# Antibody swaps against sulfurtransferase TusD

The antibody Fv covers a largely hydrophobic helix of sulfurtransferase TusD and the neighbouring strands, a surface bordered by charged side chains. All structures and binding outcomes here are computed rather than measured, so they may be mistaken.

Target: MLSYCLLVTGPAYGTQQASSALQFAQALLAEGHKLESVFFYREGVLNANQLTSPANDEFDLVRGWQQLGDVHQVALNVCVAAALRRGIADSQQATQLNLVGANLQPGFILSGLGELAQSVLTYDRVIQF

Starting Fv: VH: QVQLQESGPGLVKPSETLSLTCTVSGFSGEVPNIHWVRQAPGKGLEWLGVILSEDITFYNTPFTSRLTISVDTSKNQFSLKLSSVTAADTAVYYCARIISRGVLHWGQGTLVTVSS VL: EIVLTQSPDFQSVTPKEKVTITCRASQSVRDFLHWYQQKPDQSPKLLIKHGTTLASGIPSRFSGSGSGTDFTLTINSLEAEDAATYYCQQGYSLPITFGQGTKLEIK

Modelled complex:
């Protein structure tokens, strides 16, 4: 049994990075490993956009991540600077910055790179997608 | 089993840039995150930094202005560059990876001497 | 930054005797404290991981104890081949830090 953190840098759609990461997460959990957290960085923050509405024939990756986090107790951490730069905010940031509204998907939490740094030491593997 | 091998010039002149390579082999799946550690002759061990991806690195505070750690994922090759070196930078340089809860698995190490 | 303080810095020891080396952390590192043996011209070799767990291939005369801030490496019945420098290392937070080392010599 190994402990994992996934680093997701690809957007929810337009590449296969994020969908590959979710498939990998499901596979490692099925093999009896521990997925402690997922850290969304750069374009990966788009996986946490509540306003994402995929086509009928596409997997709903944003809610797929939320379900993974809820069912398996996986922390879903989103880089706050990368998120705000790309138009993703929670209620606190939206109020503090006087934004129109918040759109962070429930189940995700805004975090800093310090959380990723801690994962490097705490877990057995940090794997980038 | 994972193997880490450091390489680079053994001698660097003061004020120049020290440049080292760590080649990683024997892993299955994703290439490990690589840490760098050094040890001056007769002295203790000093952690320099770690690289997670091409654009995500963490450096020990004293080195933030002089140290660059990079990766070429197509070659599974990691690089360390330390600029403006002095005799104080003479050391054995190791690359390493984390095995479990912060345990380091070390490469062989390579000595770099800074001398005129 | 977590400071690790080893004691003693140096010890000259009679073969077959028990040796105790301590490592104190400036704040809790839980069980993320590891012990290494280093002989001249070699990379550090893992002896004890996670405070207490003997690494694979390490003789049973080595043992580790402690958690949090106070850790001990014990060598029961010292052998000549155990002459080396010993380091503790915390892997709890970045930057990774090491004790200053304990050099053991044989009398």
């Amino acid at each position: 049994m190994l402990s994992y953190c996934l680093l997701v840098t690809g957007p929810a759609y337009g590449t296969q990075q994020a969908s590959s990461a979710l498939q990998f997460a499901q596979a490692l959990l099925a093999e009896g490993h521990k997925l402690e957290s997922v850290f969304f960085y750069r374009e990966g923050v788009l996986n946490a956009n509540q306003l994402t509405s995929p086509a009928n024939d596409e997997f709903d990756l944003v809610r797929g991540w939320q379900q993974l986090g809820d069912v398996h107790q996986v922390a879903l951490n989103v880089c706050v600077a990368a998120a705000l730069r790309r138009g993703i905010a929670d209620s606190q940031q939206a109020t503090q910055l006087n934004l129109v509204g918040a759109n962070l998907q429930p189940g995700f939490i805004l975090s800093g790179l310090g959380e990723l740094a801690q994962s490097v030491l705490t877990y057995d593997r940090v794997i980038q997608f | 089993q994972v193997q880490l091998q450091e390489s680079g010039p053994g001698l660097v002149k003061p004020s120049e840039t020290l440049s080292l390579t760590c080649t990683v082999s024997g892993f299955s799946g994703e290439v490990p995150n690589i840490h760098w550690v050094r040890q001056a002759p007769g002295k203790g061990l000093e952690w320099l930094g770690v690289i997670l991806s091409e654009d995500i690195t963490f450096y020990n505070t004293p080195f933030t202005s002089r140290l660059t750690i990079s990766v070429d994922t197509s070659k599974n090759q990691f690089s360390l560059k330390l600029s403006s070196v002095t005799a104080a930078d003479t050391a054995v340089y190791y690359c390493a990876r984390i095995i479990s809860r912060g345990v380091l698995h070390w490469g062989q190490g390579t000595l770099v001497t800074v001398s005129s | 930054e977590i400071v690790l303080t080893q004691s003693p810095d140096f010890q000259s020891v009679t073969p077959k005797e028990k040796v105790t080396i301590t490592c104190r952390a400036s704040q809790s590192v839980r069980d993320f404290l590891h012990w290494y043996q280093q002989k001249p011209d070699q990379s550090p070799k893992l002896l004890i991981k996670h405070g207490t767990t003997l690494a694979s291939g390490i003789p049973s005369r080595f043992s580790g104890s402690g958690s949090g801030t106070d850790f001990t490496l014990t060598i029961n019945s010292l052998e000549a081949e155990d002459a080396a420098t010993y380091y503790c290392q915390q892997g709890y937070s970045l930057p990774i830090t090491f004790g200053q080392g304990t050099k053991l010599e044989i009398k």

Numbering is sequential along each chain. Antibody residues are labelled heavy-chain or light-chain, and the residues they contact belong to TusD. Each candidate is built on and compared with the template, the best design so far.

1. Q: Heavy-chain N33 grazes V126, L52 rests against L116 and V120, and F58 against A117; light-chain G91 grazes L121. What would you expect from heavy-chain N33I+L52P+F58Y with light-chain G91F? A: Expect roughly unchanged binding, so the template stays. Heavy-chain I33 packs against V126, Y58 hydrogen-bonds to the L113 and A117 backbone, and light-chain F91 meets T122. Heavy-chain P52 loses L116, perhaps offsetting these gains.

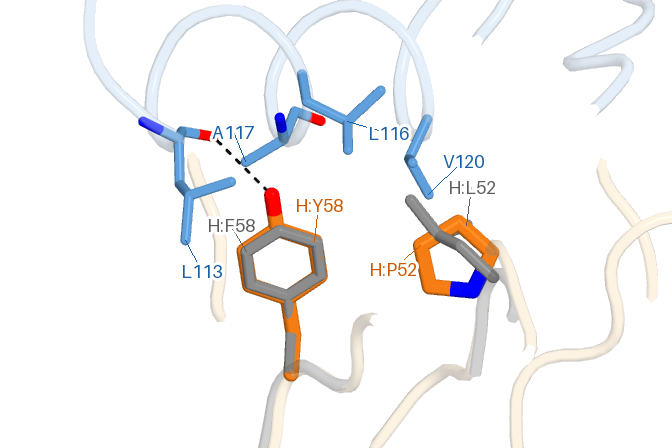
Heavy-chain L52P+F58Y, with old side chains gray and new ones orange, beside target L113, L116, A117 and V120 in blue. Throughout, dashed lines are the polar contacts of just the one model drawn; the text goes by what most predictions agree on, which may be fewer bonds.

2. Q: Heavy-chain N33 brushes V126, I99 brushes D124, and R101 skims L121, T122 and D124; light-chain S93 grazes L121. What does heavy-chain N33M+I99H+R101A with light-chain S93M do to the complex? A: It greatly weakens predicted binding. No reliable pose emerges, and such faint original contacts do not explain the drop.

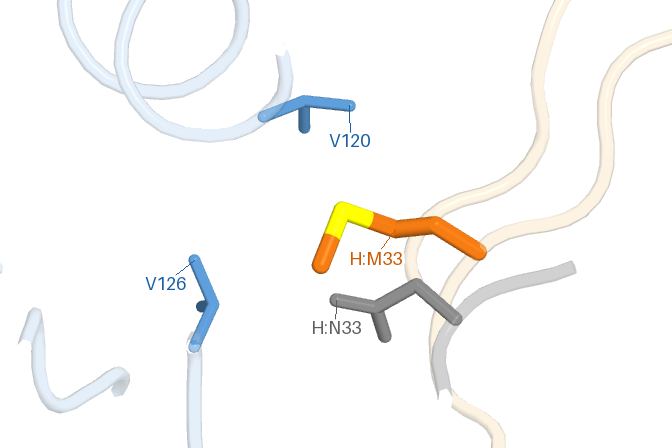
Heavy-chain N33M beside target V120 and V126.

3. Q: Heavy-chain I56 lies against L7 and Y41, G102 shares a backbone hydrogen bond with L121, and N33 and R101 have the same faint contacts. Heavy-chain N33L+I56F+R101L+G102L: keep or toss? A: Toss; predicted binding worsens sharply. The antibody cannot be placed confidently, possibly because larger side chains crowd heavy-chain positions 56 and 102.

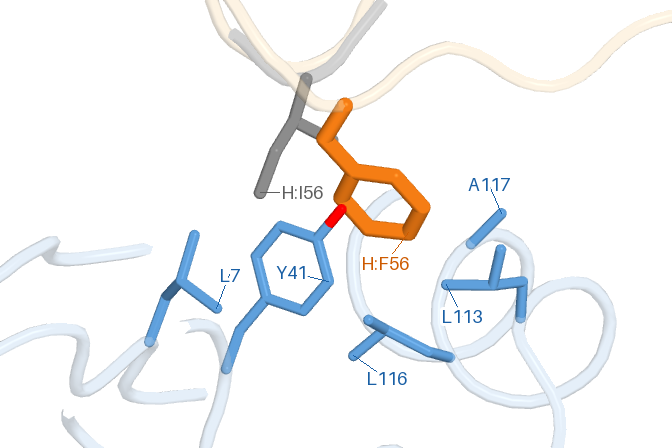
Heavy-chain I56F among target L7, Y41, L113, L116 and A117.

4. Q: Heavy-chain L52 covers L116 and V120, S53 hydrogen-bonds to Q128, and I98 skims V120 and L121; light-chain S93 grazes L121. Could heavy-chain L52D+S53T+I98Y with light-chain S93M boost affinity? A: No, predicted affinity falls steeply, with no dependable pose. Placing aspartate against the hydrophobic helix is one plausible cost.

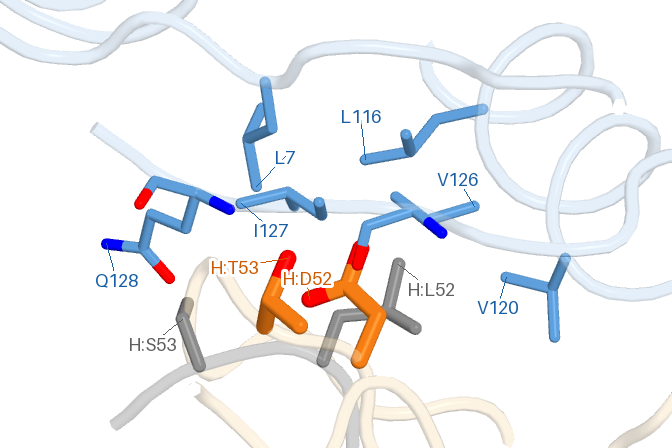
Heavy-chain L52D+S53T overlaid on the template's pose, near target L116, V120 and Q128.

5. Q: Heavy-chain S53 hydrogen-bonds to Q128 and F58 covers A117; light-chain G91 and S93 brush L121. Does heavy-chain S53R+F58K with light-chain G91L+S93D make the antibody stick better? A: No, modelled binding is worse and the pose uncertain. Losing the aromatic ring, or adding positive charge near target R42, may contribute.

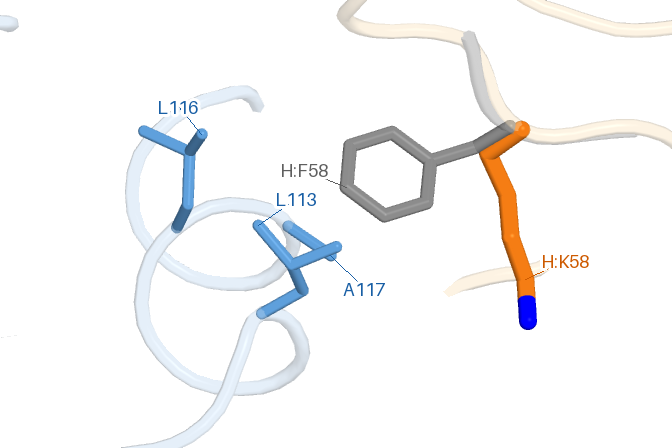
Heavy-chain F58K overlaid on the template's pose, near target L113, L116 and A117.

6. Q: Heavy-chain E30 leans on I127, T57 has no steady partner, and S100 grazes D124; light-chain G91 grazes L121. What would you expect from heavy-chain E30D+T57I+S100R with light-chain G91A? A: Expect much stronger binding; this becomes the template. Heavy-chain D30 forms a salt bridge with R125, while its neighbours G29 and V31 gain backbone hydrogen bonds to Q128 and V126, respectively. The other new residues touch lightly at most, and light-chain L94 loses A117. The shorter acid may help the loop pair with the target strand, although no swap is tested alone.

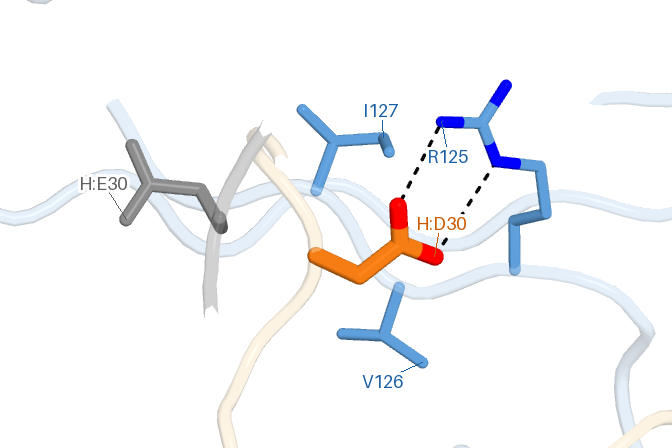
Heavy-chain E30D beside target R125, V126 and I127, with the old antibody overlaid on the new pose.

7. Q: Heavy-chain E54 grazes R42, F58 covers L113 and A117, and G102 bonds to the L121 backbone; light-chain F32 rests on T122. What does heavy-chain E54Y+F58Y+G102R with light-chain F32Y do to the complex? A: It is predicted to weaken it. Heavy-chain R102 keeps the backbone bond and adds hydrogen bonds to Q118 and T122, but all three tyrosines make only glancing contact. Heavy-chain L52 loses L116, D55 its hydrogen bond to Y41, and I56 its packing there. These losses apparently outweigh the new bonds.

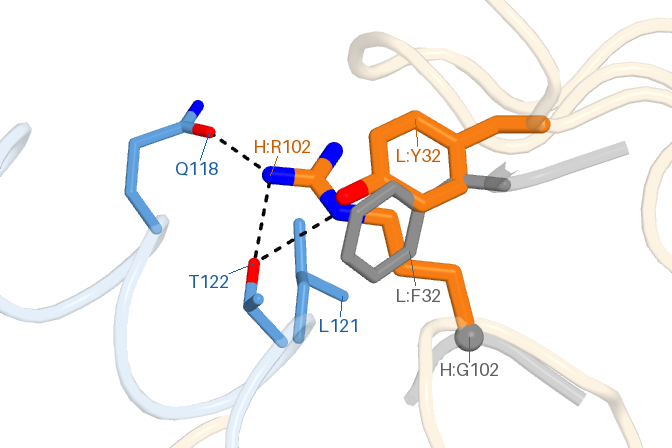
Heavy-chain G102R and light-chain F32Y beside target Q118, L121 and T122.

8. Q: Heavy-chain D30 pairs with R125, L52 covers L116, A117 and V120, and R101 meets T122; light-chain Y92 makes a backbone hydrogen bond to Q118. Heavy-chain D30N+L52T+R101L with light-chain Y92W: keep or toss? A: Toss; computed binding is far worse, with no convincing pose. Neutralizing the salt-bridging acid and shrinking a hydrophobic contact are likely liabilities.

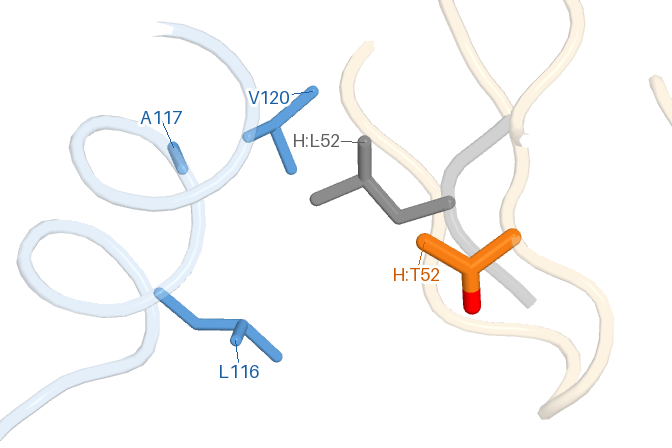
Heavy-chain L52T beside target L116, A117 and V120.

9. Q: Heavy-chain N33 meets V120, L52 covers L116, A117 and V120, S53 skims R42 and Q128, and E54 grazes R42. Could heavy-chain N33D+L52I+S53D+E54D boost affinity? A: Yes, predicted affinity rises, and this becomes the template. Heavy-chain D53 and D54 both form salt bridges with R42, while D33 retains V120 and I52 retains A117 and V120. Heavy-chain D30 and V31 pack more extensively along the strand, though G29 loses its Q128 bond. Surrounding the positive R42 with acids probably drives the gain, but the swaps arrive together.

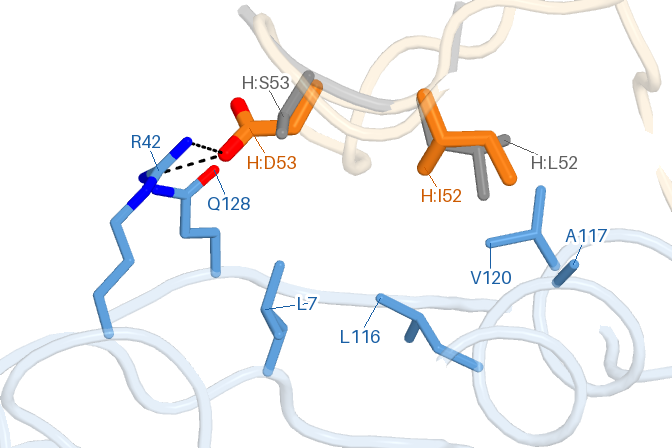
Heavy-chain L52I+S53D near target R42, L116, A117, V120 and Q128.

10. Q: Heavy-chain F58 covers L113, G114 and A117, and R101 lies along T122, Y123 and D124; light-chain Y92 bonds to Q118 and I96 meets L121. Does heavy-chain F58I+R101T with light-chain Y92D+I96P make the antibody stick better? A: No, modelled binding is much worse. Light-chain D92 preserves the backbone bond, but the other three replacements merely brush the target. Smaller side chains seem to sacrifice packing that gains elsewhere cannot replace.

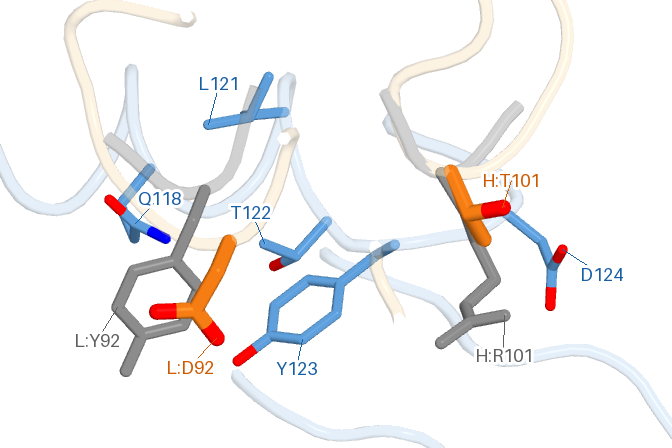
Heavy-chain R101T and light-chain Y92D near target Q118, T122, Y123 and D124.

11. Q: Heavy-chain V31 nestles against L7, V126 and Q128 and bonds to the V126 backbone, R100 grazes D124, and G102 bonds to L121, which light-chain L94 also contacts. What would you expect from heavy-chain V31F+R100L+G102K with light-chain L94M? A: Expect much weaker binding. Heavy-chain F31 adds packing with V120, L100 with D124 and R125, and light-chain M94 with A117. However, the backbone hydrogen bonds to V126 and L121 disappear, suggesting that they matter more than extra side-chain contact.

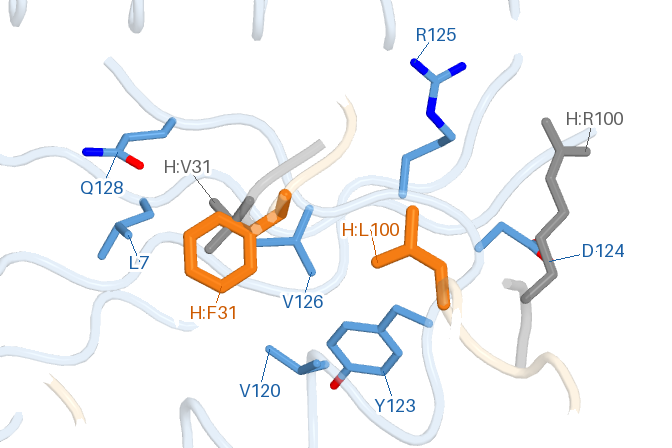
Heavy-chain V31F+R100L near target L7, V120, D124, R125, V126 and Q128.

12. Q: Heavy-chain V31 holds L7, V126 and Q128, and F58 covers L113, G114 and A117; light-chain A91 skims L121 and T122, and L94 rests on L121. What does heavy-chain V31Q+F58E with light-chain A91W+L94W do to the complex? A: It severely weakens predicted binding, leaving the pose unresolved. Polar groups on hydrophobic surfaces, or two bulky tryptophans near target L121, could be responsible.

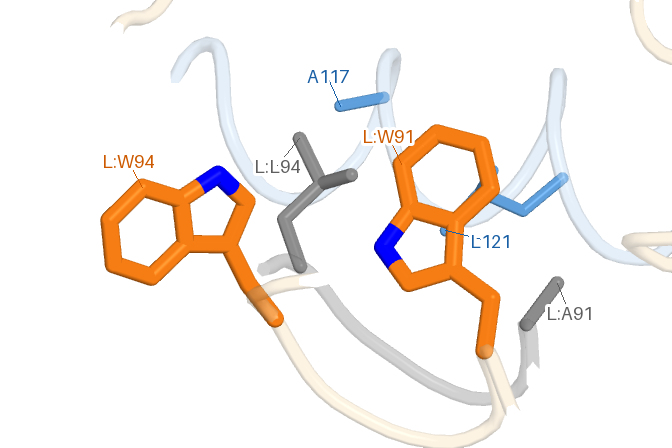
Light-chain A91W+L94W overlaid on the template's pose, beside target A117 and L121.

13. Q: Heavy-chain D55 bonds to Y41 and R42, I56 meets Y41 and L113, F58 covers L113, G114 and A117, and R101 spans T122 to D124. Heavy-chain D55E+I56V+F58A+R101G: keep or toss? A: Toss; computed binding drops sharply and no trustworthy pose results. Trimming three packing side chains probably removes too much contact, and the longer acid may fit less well.

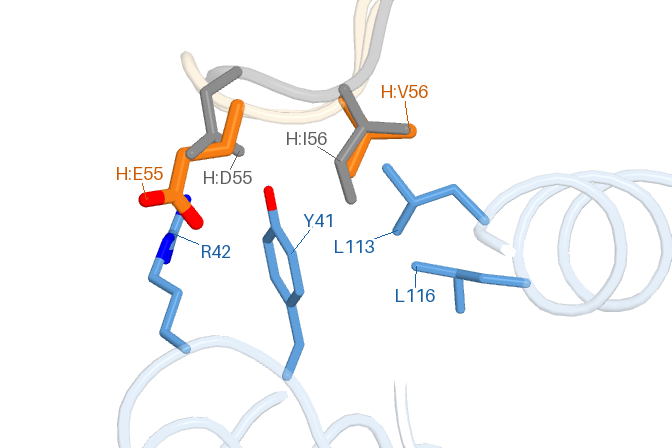
Heavy-chain D55E+I56V overlaid on the template's pose, near target Y41, R42, L113 and L116.

14. Q: Heavy-chain I52 contacts A117 and V120, D53 and D54 pair with R42, and I56 meets Y41 and L113. Could heavy-chain I52Q+D53P+D54E+I56M boost affinity? A: No, predicted affinity is far lower and the placement uncertain. Proline removes an acid and may distort the loop, while glutamine likely suits the hydrophobic helix poorly.

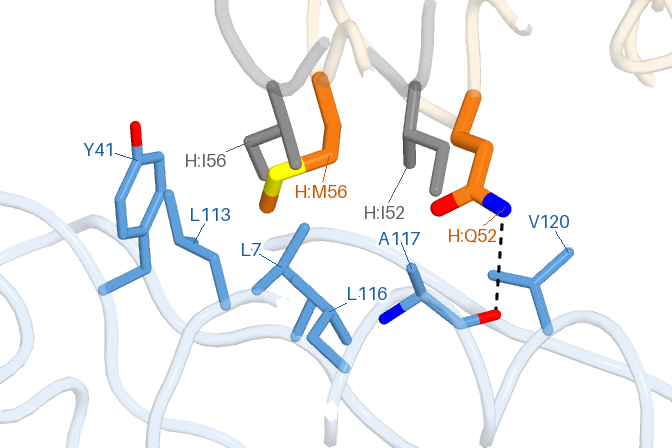
Heavy-chain I52Q+I56M near target Y41, L113, A117 and V120.

15. Q: Heavy-chain D54 pairs with R42, I56 meets Y41 and L113, and F58 covers L113, G114 and A117; light-chain F32 rests on T122. Does heavy-chain D54Q+I56W+F58I with light-chain F32Y make the antibody stick better? A: No, modelled binding is far worse, without a settled pose. Losing a salt bridge while reshaping the neighbouring packing may explain why.

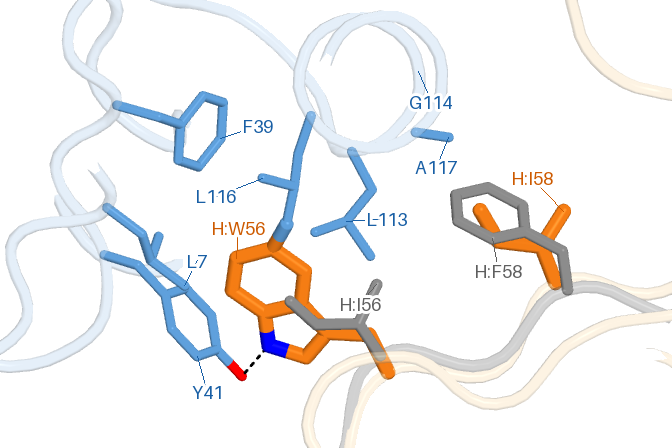
Heavy-chain I56W+F58I near target Y41, L113, G114 and A117.

The best design is candidate 9, predicted to bind far better than the start and modelled with a confident interface. It carries heavy-chain E30D+N33D+L52I+S53D+E54D+T57I+S100R and light-chain G91A.

Final Fv: VH: QVQLQESGPGLVKPSETLSLTCTVSGFSGDVPDIHWVRQAPGKGLEWLGVIIDDDIIFYNTPFTSRLTISVDTSKNQFSLKLSSVTAADTAVYYCARIIRRGVLHWGQGTLVTVSS VL: EIVLTQSPDFQSVTPKEKVTITCRASQSVRDFLHWYQQKPDQSPKLLIKHGTTLASGIPSRFSGSGSGTDFTLTINSLEAEDAATYYCQQAYSLPITFGQGTKLEIK

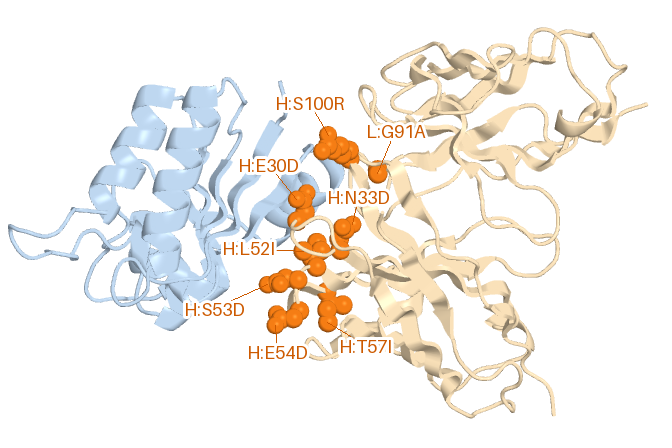
The final complex, with TusD pale blue, the antibody pale orange, and side chains that differ from the start as orange spheres.

The predictions favor short acids facing TusD's arginines: aspartate at heavy-chain 30 for R125, and at heavy-chain 53 to 55 for R42. Across the helix they favor hydrophobic packing from heavy-chain I52, I56, F58 and I98 and light-chain F32, L94 and I96. They also favor keeping heavy-chain V31 and G102, whose backbones bond to V126 and L121, and the long heavy-chain R101 alongside target T122 to D124.

Because swaps come in groups, individual blame remains tentative. Still, every candidate that replaces heavy-chain V31, I56, R101 or G102 is predicted to bind worse. The predictions also argue against polar residues at heavy-chain 52, non-aromatic residues at heavy-chain 58, and added bulk that costs a backbone hydrogen bond.